Researcher: The target is a phage gp6-like head-tail connector protein from Lactobacillales, and the site is a mostly helical surface. The binder is an antibody Fv.

Target sequence: MAEEQVNLLNAKMLLDELHVDESPEELATIKSLINDASVIIRGSIRDNLSEEDVLKTAGNLFNRLISALATQMYYDRTLSTGYSAGVQIMLNQLRAKVLGGQDETI

Starting Fv: VH: QVQLVQSGAEVKKPGSSVKVSCKASGYTFRDYLIHWVRQAPGQGLEWMGIIEPGYGTTYYNQRFKGRVTITADESTSTAYMELSSLRSEDTAVYYCARSDADDLAFDYWGQGTLVTVSS VL: DIVMTQTPLSLSVTPGQPASISCRSSQSLLYALGETELHWYLQKPGQSPQLLIYKVSNRASGVPDRFSGSGSGTDFTLKISRVEAEDVGVYYCMQSRLDDVTFGQGTKLEIK

Predicted starting complex, target first:
Amino acid sequence: MAEEQVNLLNAKMLLDELHVDESPEELATIKSLINDASVIIRGSIRDNLSEEDVLKTAGNLFNRLISALATQMYYDRTLSTGYSAGVQIMLNQLRAKVLGGQDETI
Amino acid sequence: QVQLVQSGAEVKKPGSSVKVSCKASGYTFRDYLIHWVRQAPGQGLEWMGIIEPGYGTTYYNQRFKGRVTITADESTSTAYMELSSLRSEDTAVYYCARSDADDLAFDYWGQGTLVTVSS
Amino acid sequence: DIVMTQTPLSLSVTPGQPASISCRSSQSLLYALGETELHWYLQKPGQSPQLLIYKVSNRASGVPDRFSGSGSGTDFTLKISRVEAEDVGVYYCMQSRLDDVTFGQGTKLEIK
Repeated sequence: MAEEQVNLLNAKMLLDELHVDESPEELATIKSLINDASVIIRGSIRDNLSEEDVLKTAGNLFNRLISALATQMYYDRTLSTGYSAGVQIMLNQLRAKVLGGQDETI
Repeated sequence: QVQLVQSGAEVKKPGSSVKVSCKASGYTFRDYLIHWVRQAPGQGLEWMGIIEPGYGTTYYNQRFKGRVTITADESTSTAYMELSSLRSEDTAVYYCARSDADDLAFDYWGQGTLVTVSS
Repeated sequence: DIVMTQTPLSLSVTPGQPASISCRSSQSLLYALGETELHWYLQKPGQSPQLLIYKVSNRASGVPDRFSGSGSGTDFTLKISRVEAEDVGVYYCMQSRLDDVTFGQGTKLEIK
């Protein structure tokens, strides 16, 4: 089956999952963390890995990982305890799916 | 065809350890996660932990933390679960099961391994 | 720790009649993007569990359409529209957050 295009997780959806009262400030914070998580995740896999390509390759997994990482950063901005086991497992699997689908460069 | 084939039944004494194997075939081993689940006689299912086989990242149910070690060997496509300091209440059938990180249901299960702990 | 509570724990059903099994979670299973990782398994006598329903309402491959799942939040239901002899066994619901997996205690279905 052709993979369906999945949109990036939006800030409202994550804010609702966190049970945080909506405000312009909290939405701006959540939106920033979602973008930061996307950059961190993609950068840990490959330089210049586009958001669109990851969404196309494993969009549901990518969004689940963003949600988990952004949540961790919401409560611990410096990630003082490192990635949770769930974040690390999802990242490893996402890396495998993204790199397994790429032509190898010498 | 996806298969998970587990090692045979074991009889163990209290205080010892058991290591159950789960050999995967029919798919790319590192692309899926392996869970371990046990079932005491006449009882329900109890999740023990998970491994990501490519990098070896694990997470254990806190009820077993300190007694359970889950490993994987990519060269043989085999996962292992070791349970130490065995007690009689550890008598159970131990299952391995596969999941995708994108779709978290356990779609394939091993046949189960009976571990009997008796003095 | 998310507790999954099934009711009833046992039921006896006349062949051809419907059956319904409830699964309730101690906290909401609503996930970002509206997805819920609530799954149902059937363990037939002497066998390993097998996937029946995934993500609340999706039938696994080869599962007859007399099985259906529904629910949201904390309340989920498995229904069998017409029970057949091959449906005997123990039914389990399961929630997964990847590194946090819990099962209901099981519902034994018997033919009356």

How should I read the comparisons?

Modeller: Structures and outcomes are all computed, so every verdict on binding is a prediction, not a measurement. HC and LC mark the binder's heavy and light chains, each numbered sequentially; residues without a chain label are the target's. Each variant is built on and compared with the best design so far, the reference.

Researcher: After HC R30->S/LC E37->Q, how well does the Fv bind?

Modeller: About as well as before, by prediction. The HC R30 backbone hydrogen bond to Q93 and the LC E37 salt bridge to R64 disappear. However, LC K55 no longer sits near the similarly positive R64, which may compensate. The start remains the reference.

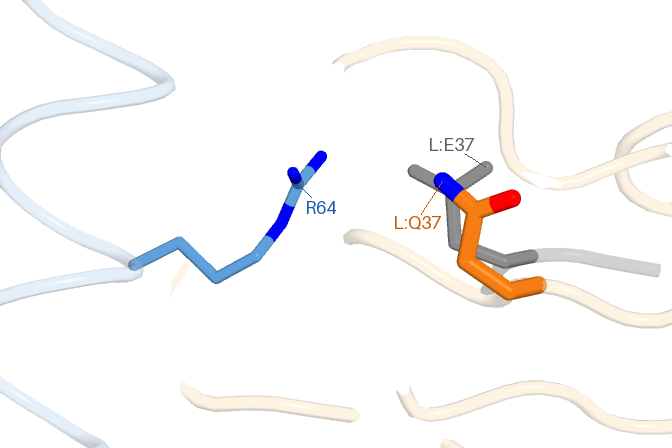
LC E37->Q beside R64, with the old side chain gray, the new one orange and the target blue. Throughout, dashed lines are the polar contacts of just the one model drawn; some don't hold up in repeat predictions, and the text doesn't count them.

Researcher: How does HC Y55->P/HC A101->S stack up?

Modeller: It is predicted to fall behind. Proline gives up most of the tyrosine's packing against N92. Serine keeps alanine's backbone bond to R64, but hydrogen bonds elsewhere, to R64, E17 and G86, vanish. Either mutation could be shifting the fit.

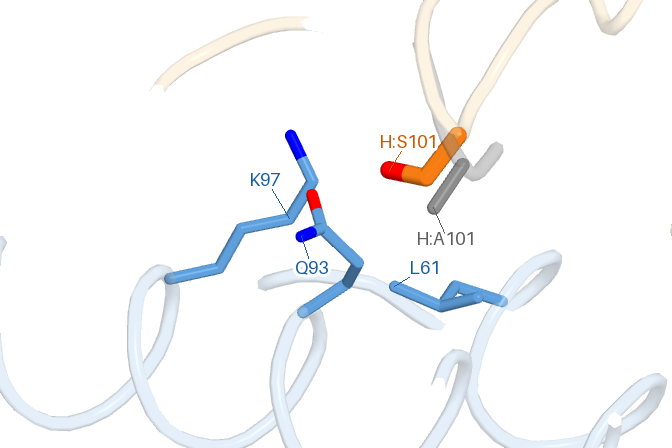
HC A101->S with L61, Q93 and K97.

Researcher: Does HC Y55->L/HC L104->E gain or lose affinity?

Modeller: It loses predicted affinity. The original side chains rest against N92 and R64 respectively. Glutamate might seem a natural partner for arginine, but the variant has no reliable docking, so contacts cannot explain the loss.

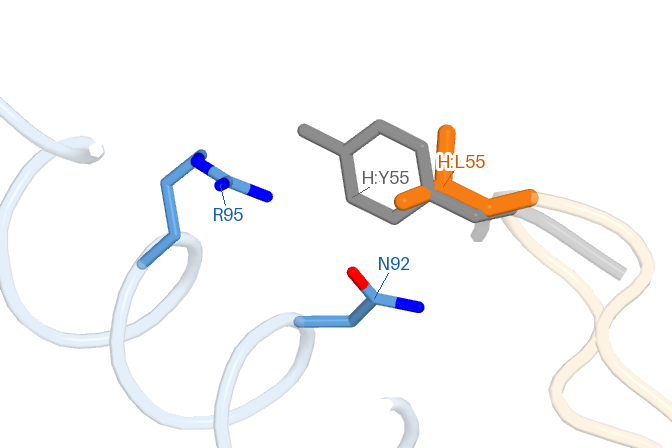
HC Y55->L near N92 and R95.

Researcher: Does HC E52->A/LC L98->Y give better affinity?

Modeller: No, predicted affinity is far poorer, and the binding geometry is uncertain. Alanine cannot make glutamate's hydrogen bonds to N92 and Q93, while tyrosine brings a hydroxyl to where leucine meets nonpolar I89 and M90. Either could be costly.

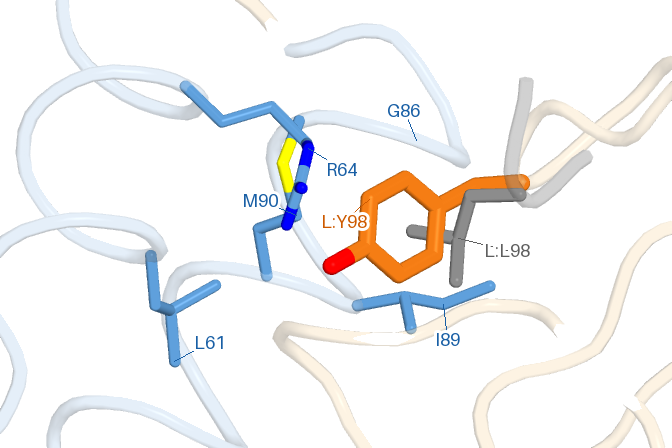
LC L98->Y, overlaid on the reference pose, with G86, I89 and M90.

Researcher: Does HC Y32->H/HC E52->Y help or hurt?

Modeller: It hurts badly in the prediction, leaving no dependable complex. HC Y32 has no stable target contact, so the likelier cause is a bulky ring replacing the glutamate that bonds to N92 and Q93.

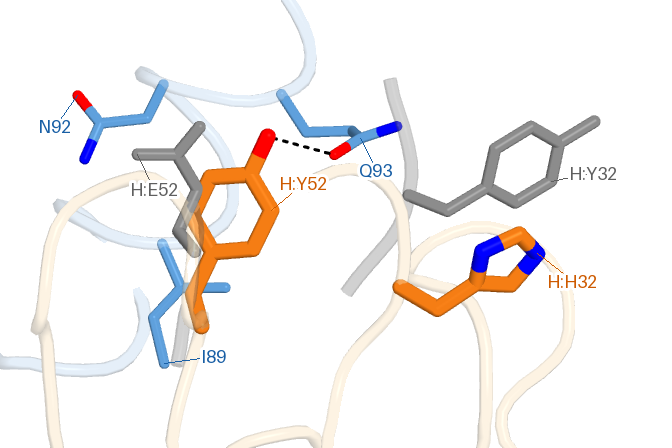
HC Y32->H/HC E52->Y with I89, N92 and Q93.

Researcher: How well does it bind after HC Y55->H/LC A32->S?

Modeller: Expected binding is about the same. Histidine lies against N92 as tyrosine does. Serine keeps the backbone bond to E17, adds a side-chain bond to it, and touches L9 and M13. The added bond may only repay the cost of shedding water, and neither mutation is kept.

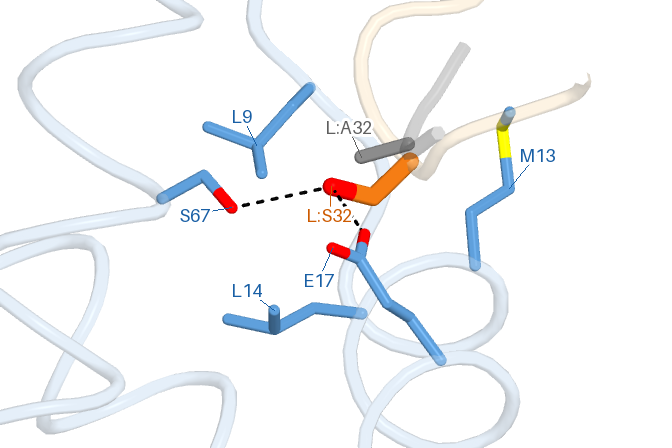
LC A32->S among L9, M13, L14 and E17.

Researcher: Where does HC I50->F/LC D99->Y stand against the reference?

Modeller: Far behind in predicted binding. HC I50 only grazes I89, while LC D99 hydrogen-bonds to the G86 backbone. Two large rings may crowd this close approach, though the variant cannot be placed reliably enough to tell.

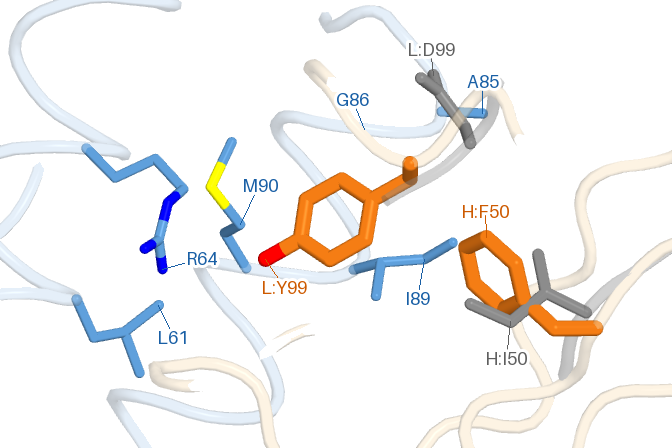
HC I50->F/LC D99->Y, overlaid on the reference pose, near A85, G86, I89 and M90.

Researcher: Is affinity gained or lost with HC T57->R/HC A101->L?

Modeller: Much predicted affinity is lost. HC T57 touches Q88 and I89 and bonds to N92; HC A101 lies against Q93, its backbone bonded to R64. Both replacements are larger, so crowding is plausible, but no trustworthy structure confirms it.

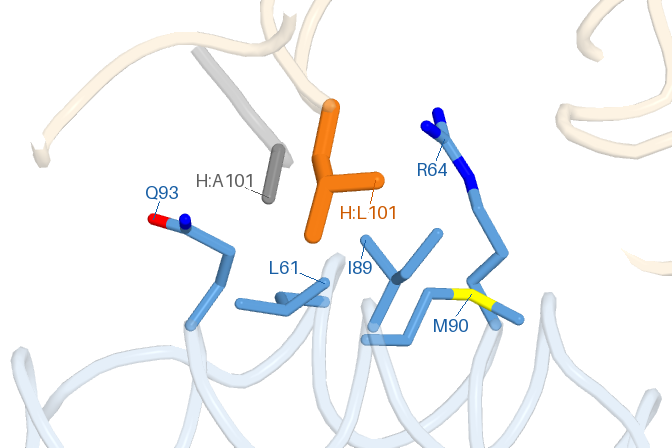
HC A101->L among L61, R64, M90 and Q93.

Researcher: Does HC D31->E/HC L104->D improve affinity?

Modeller: No, computed affinity is about equal, and the reference stands. Either acid at HC 31 merely brushes Q93. HC D104 replaces packing against R64 with a salt bridge, but R64 loses its bonds to LC E37 and HC D102, apparently an even trade.

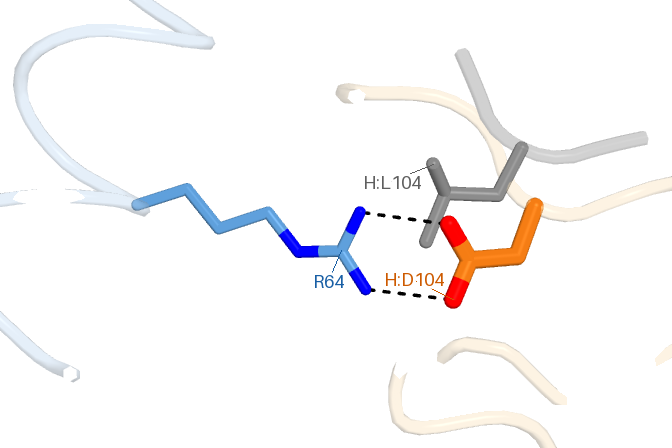
HC L104->D beside R64.

Researcher: Is HC T57->N/HC L104->E a help or a hindrance?

Modeller: A large predicted hindrance. It alters the threonine against Q88, I89 and N92 and the leucine against R64, and the new contacts are unresolved. Both variants containing HC E104 lose, which casts suspicion on glutamate without isolating it. Charge alone seems insufficient, given the aspartate result.

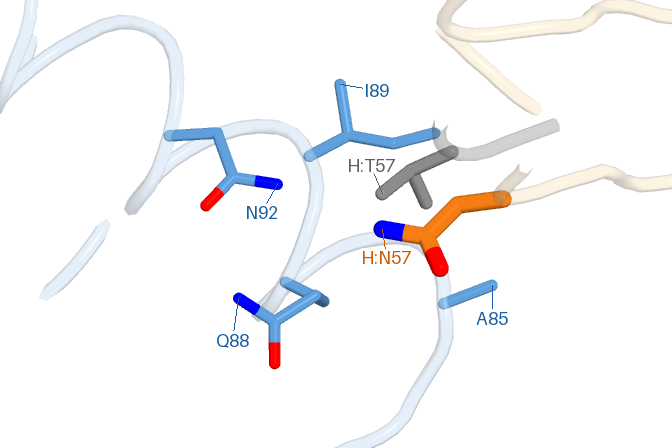
HC T57->N with A85, Q88, I89 and N92.

Researcher: After LC G34->V/LC L98->F, how well does it bind?

Modeller: Better, by prediction, and this becomes the reference. Glycine scarcely reaches M13, whereas valine presses against N63 and R64. Phenylalanine keeps leucine's contacts with I89 and M90 and adds G86. HC D102 also gains hydrogen bonds to N60, although HC E52 loses its bond to Q93. Fuller nonpolar packing probably helps, but the credit belongs to the pair.

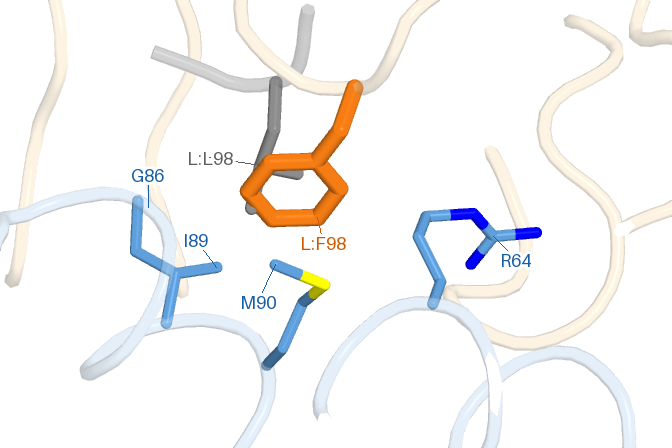
LC L98->F with R64, G86, I89 and M90.

Researcher: How does LC L30->S/LC Y31->F compare with that reference?

Modeller: It is modelled far behind. Serine abandons leucine's contact with M13, while phenylalanine still meets E17, without tyrosine's hydroxyl. HC D102 also loses contact with A58 and a backbone bond to N60, suggesting that this light-chain loop helps seat the heavy chain too.

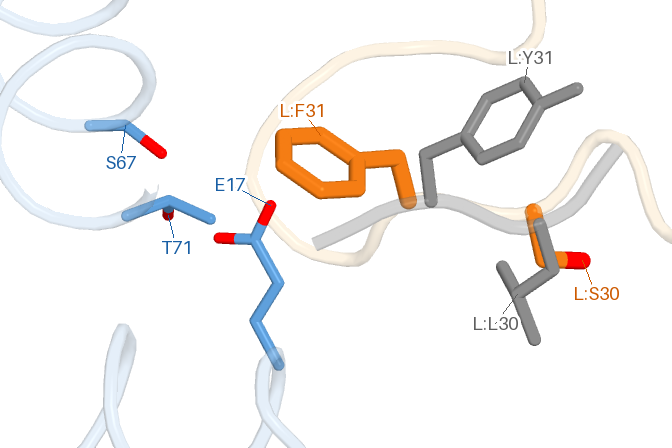
LC L30->S/LC Y31->F near E17, S67 and T71, with the old binder overlaid on the new pose.

Researcher: Does HC D31->N/HC Y59->F gain or lose affinity?

Modeller: It loses heavily in the prediction. HC 31 only skims Q93 and A96 either way, and HC 59 gives up faint contact with A85 and I89. Packing shifts elsewhere around N10, M13 and N60, but the contacts do not explain so large a drop.

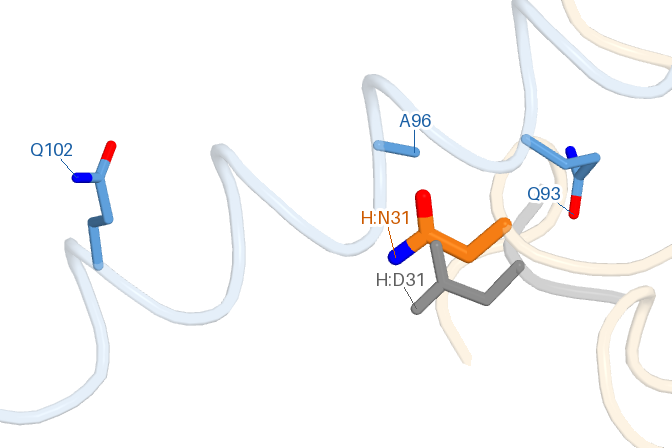
HC D31->N with Q93, A96 and Q102.

Researcher: Does HC Y55->L/HC T57->V give better affinity?

Modeller: Yes, predicted affinity is better, and both mutations join the reference. Leucine keeps the N92 contact and adds Q88. Valine, threonine's nonpolar counterpart, holds I89 and exchanges Q88 for A85. HC E52 regains its bond to Q93. Together, the aliphatic side chains seem to suit this helix face, which also points toward HC E104 as the earlier leucine variant's problem.

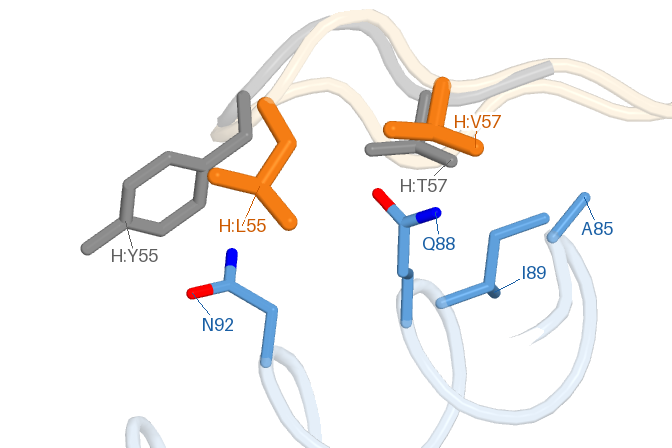
HC Y55->L/HC T57->V with A85, Q88, I89 and N92.

Researcher: Does HC V57->R/LC V34->Y help or hurt?

Modeller: Neither, as modelled, so both valines stay. Arginine retains A85 and I89 and bonds to Q88; tyrosine retains N63 and R64 and adds S67. LC L33 loses a backbone bond to N10, perhaps offsetting those gains. Since arginine fits here, HC A101->L looks the likelier culprit in its earlier pairing, though the background differs.

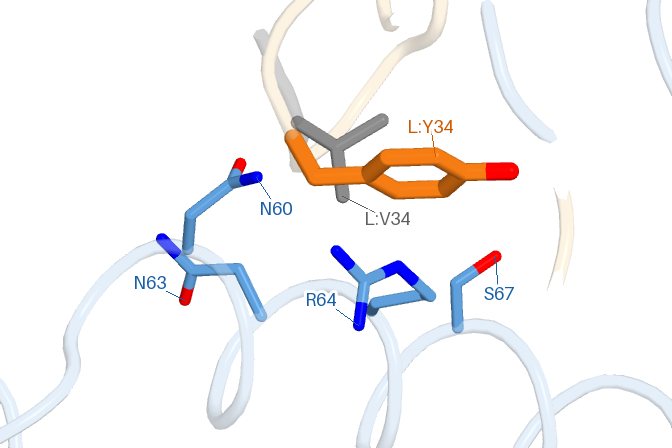
LC V34->Y with N60, N63, R64 and S67.

Researcher: How well does it bind with HC E52->Y/HC D103->Q?

Modeller: It is expected to bind far less well, with no convincing placement. HC D103 hardly meets R64, whereas HC E52 lies against I89 and bonds to N92 and Q93. Replacing that glutamate is again the stronger suspect.

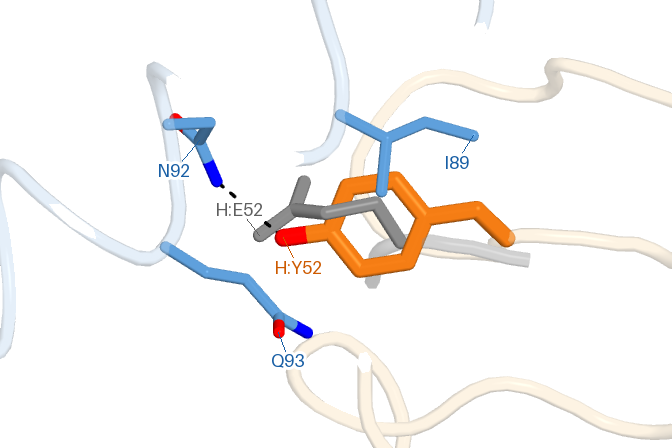
HC E52->Y with I89, N92 and Q93.

Researcher: How does HC E52->Q/HC G54->L stack up?

Modeller: Far behind in the prediction. Glutamine preserves glutamate's contacts, and leucine, like glycine, only brushes the target. A backbone bond to Q93 moves from HC R30 to HC D31. These contacts explain little; the lost charge or glycine's lost backbone freedom might matter.

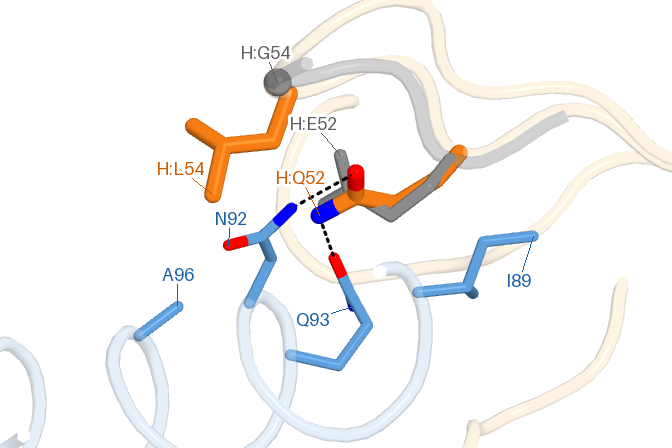
HC E52->Q/HC G54->L with I89, N92, Q93 and A96.

Researcher: Is affinity gained or lost with LC L33->Y/LC V34->G?

Modeller: Predicted affinity is lost. LC L33 nestles among N10, N63, I66 and S67, with backbone bonds to both asparagines, whereas tyrosine just rests against N63 and R64. Glycine forfeits valine's packing there, and HC D102 loses its bonds to N60. Those bonds first appear alongside LC V34, so a side chain there may support them.

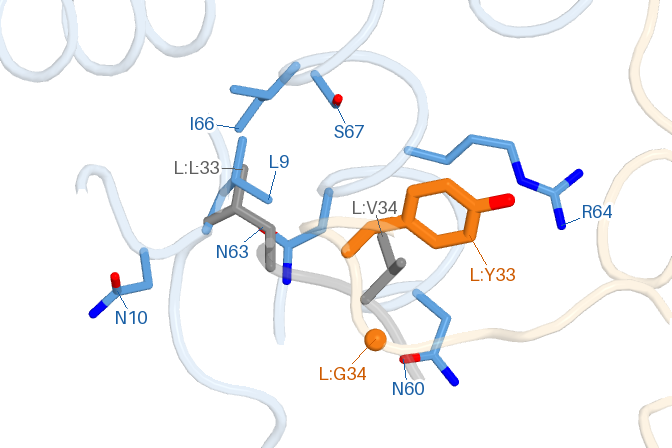
LC L33->Y/LC V34->G with N10, N60, N63, R64, I66 and S67.

Researcher: Which design is best overall?

Modeller: The one carrying HC Y55->L/HC T57->V/LC G34->V/LC L98->F. It is predicted to bind far better than the start, with a confidently modelled interface.

Its sequence: VH: QVQLVQSGAEVKKPGSSVKVSCKASGYTFRDYLIHWVRQAPGQGLEWMGIIEPGLGVTYYNQRFKGRVTITADESTSTAYMELSSLRSEDTAVYYCARSDADDLAFDYWGQGTLVTVSS VL: DIVMTQTPLSLSVTPGQPASISCRSSQSLLYALVETELHWYLQKPGQSPQLLIYKVSNRASGVPDRFSGSGSGTDFTLKISRVEAEDVGVYYCMQSRFDDVTFGQGTKLEIK

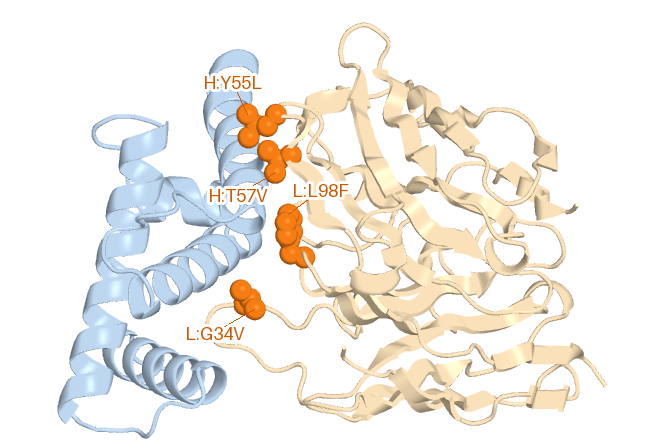
The final complex, with the target pale blue, the binder pale orange and side chains changed from the start as orange spheres.

Researcher: What does this target want from a binder?

Modeller: The predictions favor nonpolar packing around a few polar anchors. Along the helix from A85 to Q93, that means leucine at HC 55, valine at HC 57 and phenylalanine at LC 98, with HC E52 bonding to N92 and Q93. Toward M13, N63 and R64, they favor leucines at LC 30 and LC 33, and valine, or possibly tyrosine, at LC 34. R64 is held by LC E37 and the backbones of HC D102 and small HC A101; a new salt bridge to it brings no evident gain.

They argue against replacing HC E52, stripping side chains from LC 30 or LC 34, and introducing proline at HC 55, glutamate at HC 104, or bulk at HC 50, HC 101 or LC 99. Even lightly touching positions such as HC 31 and HC 59 are not safely interchangeable. Because the mutations come in pairs, each single-position preference remains an inference.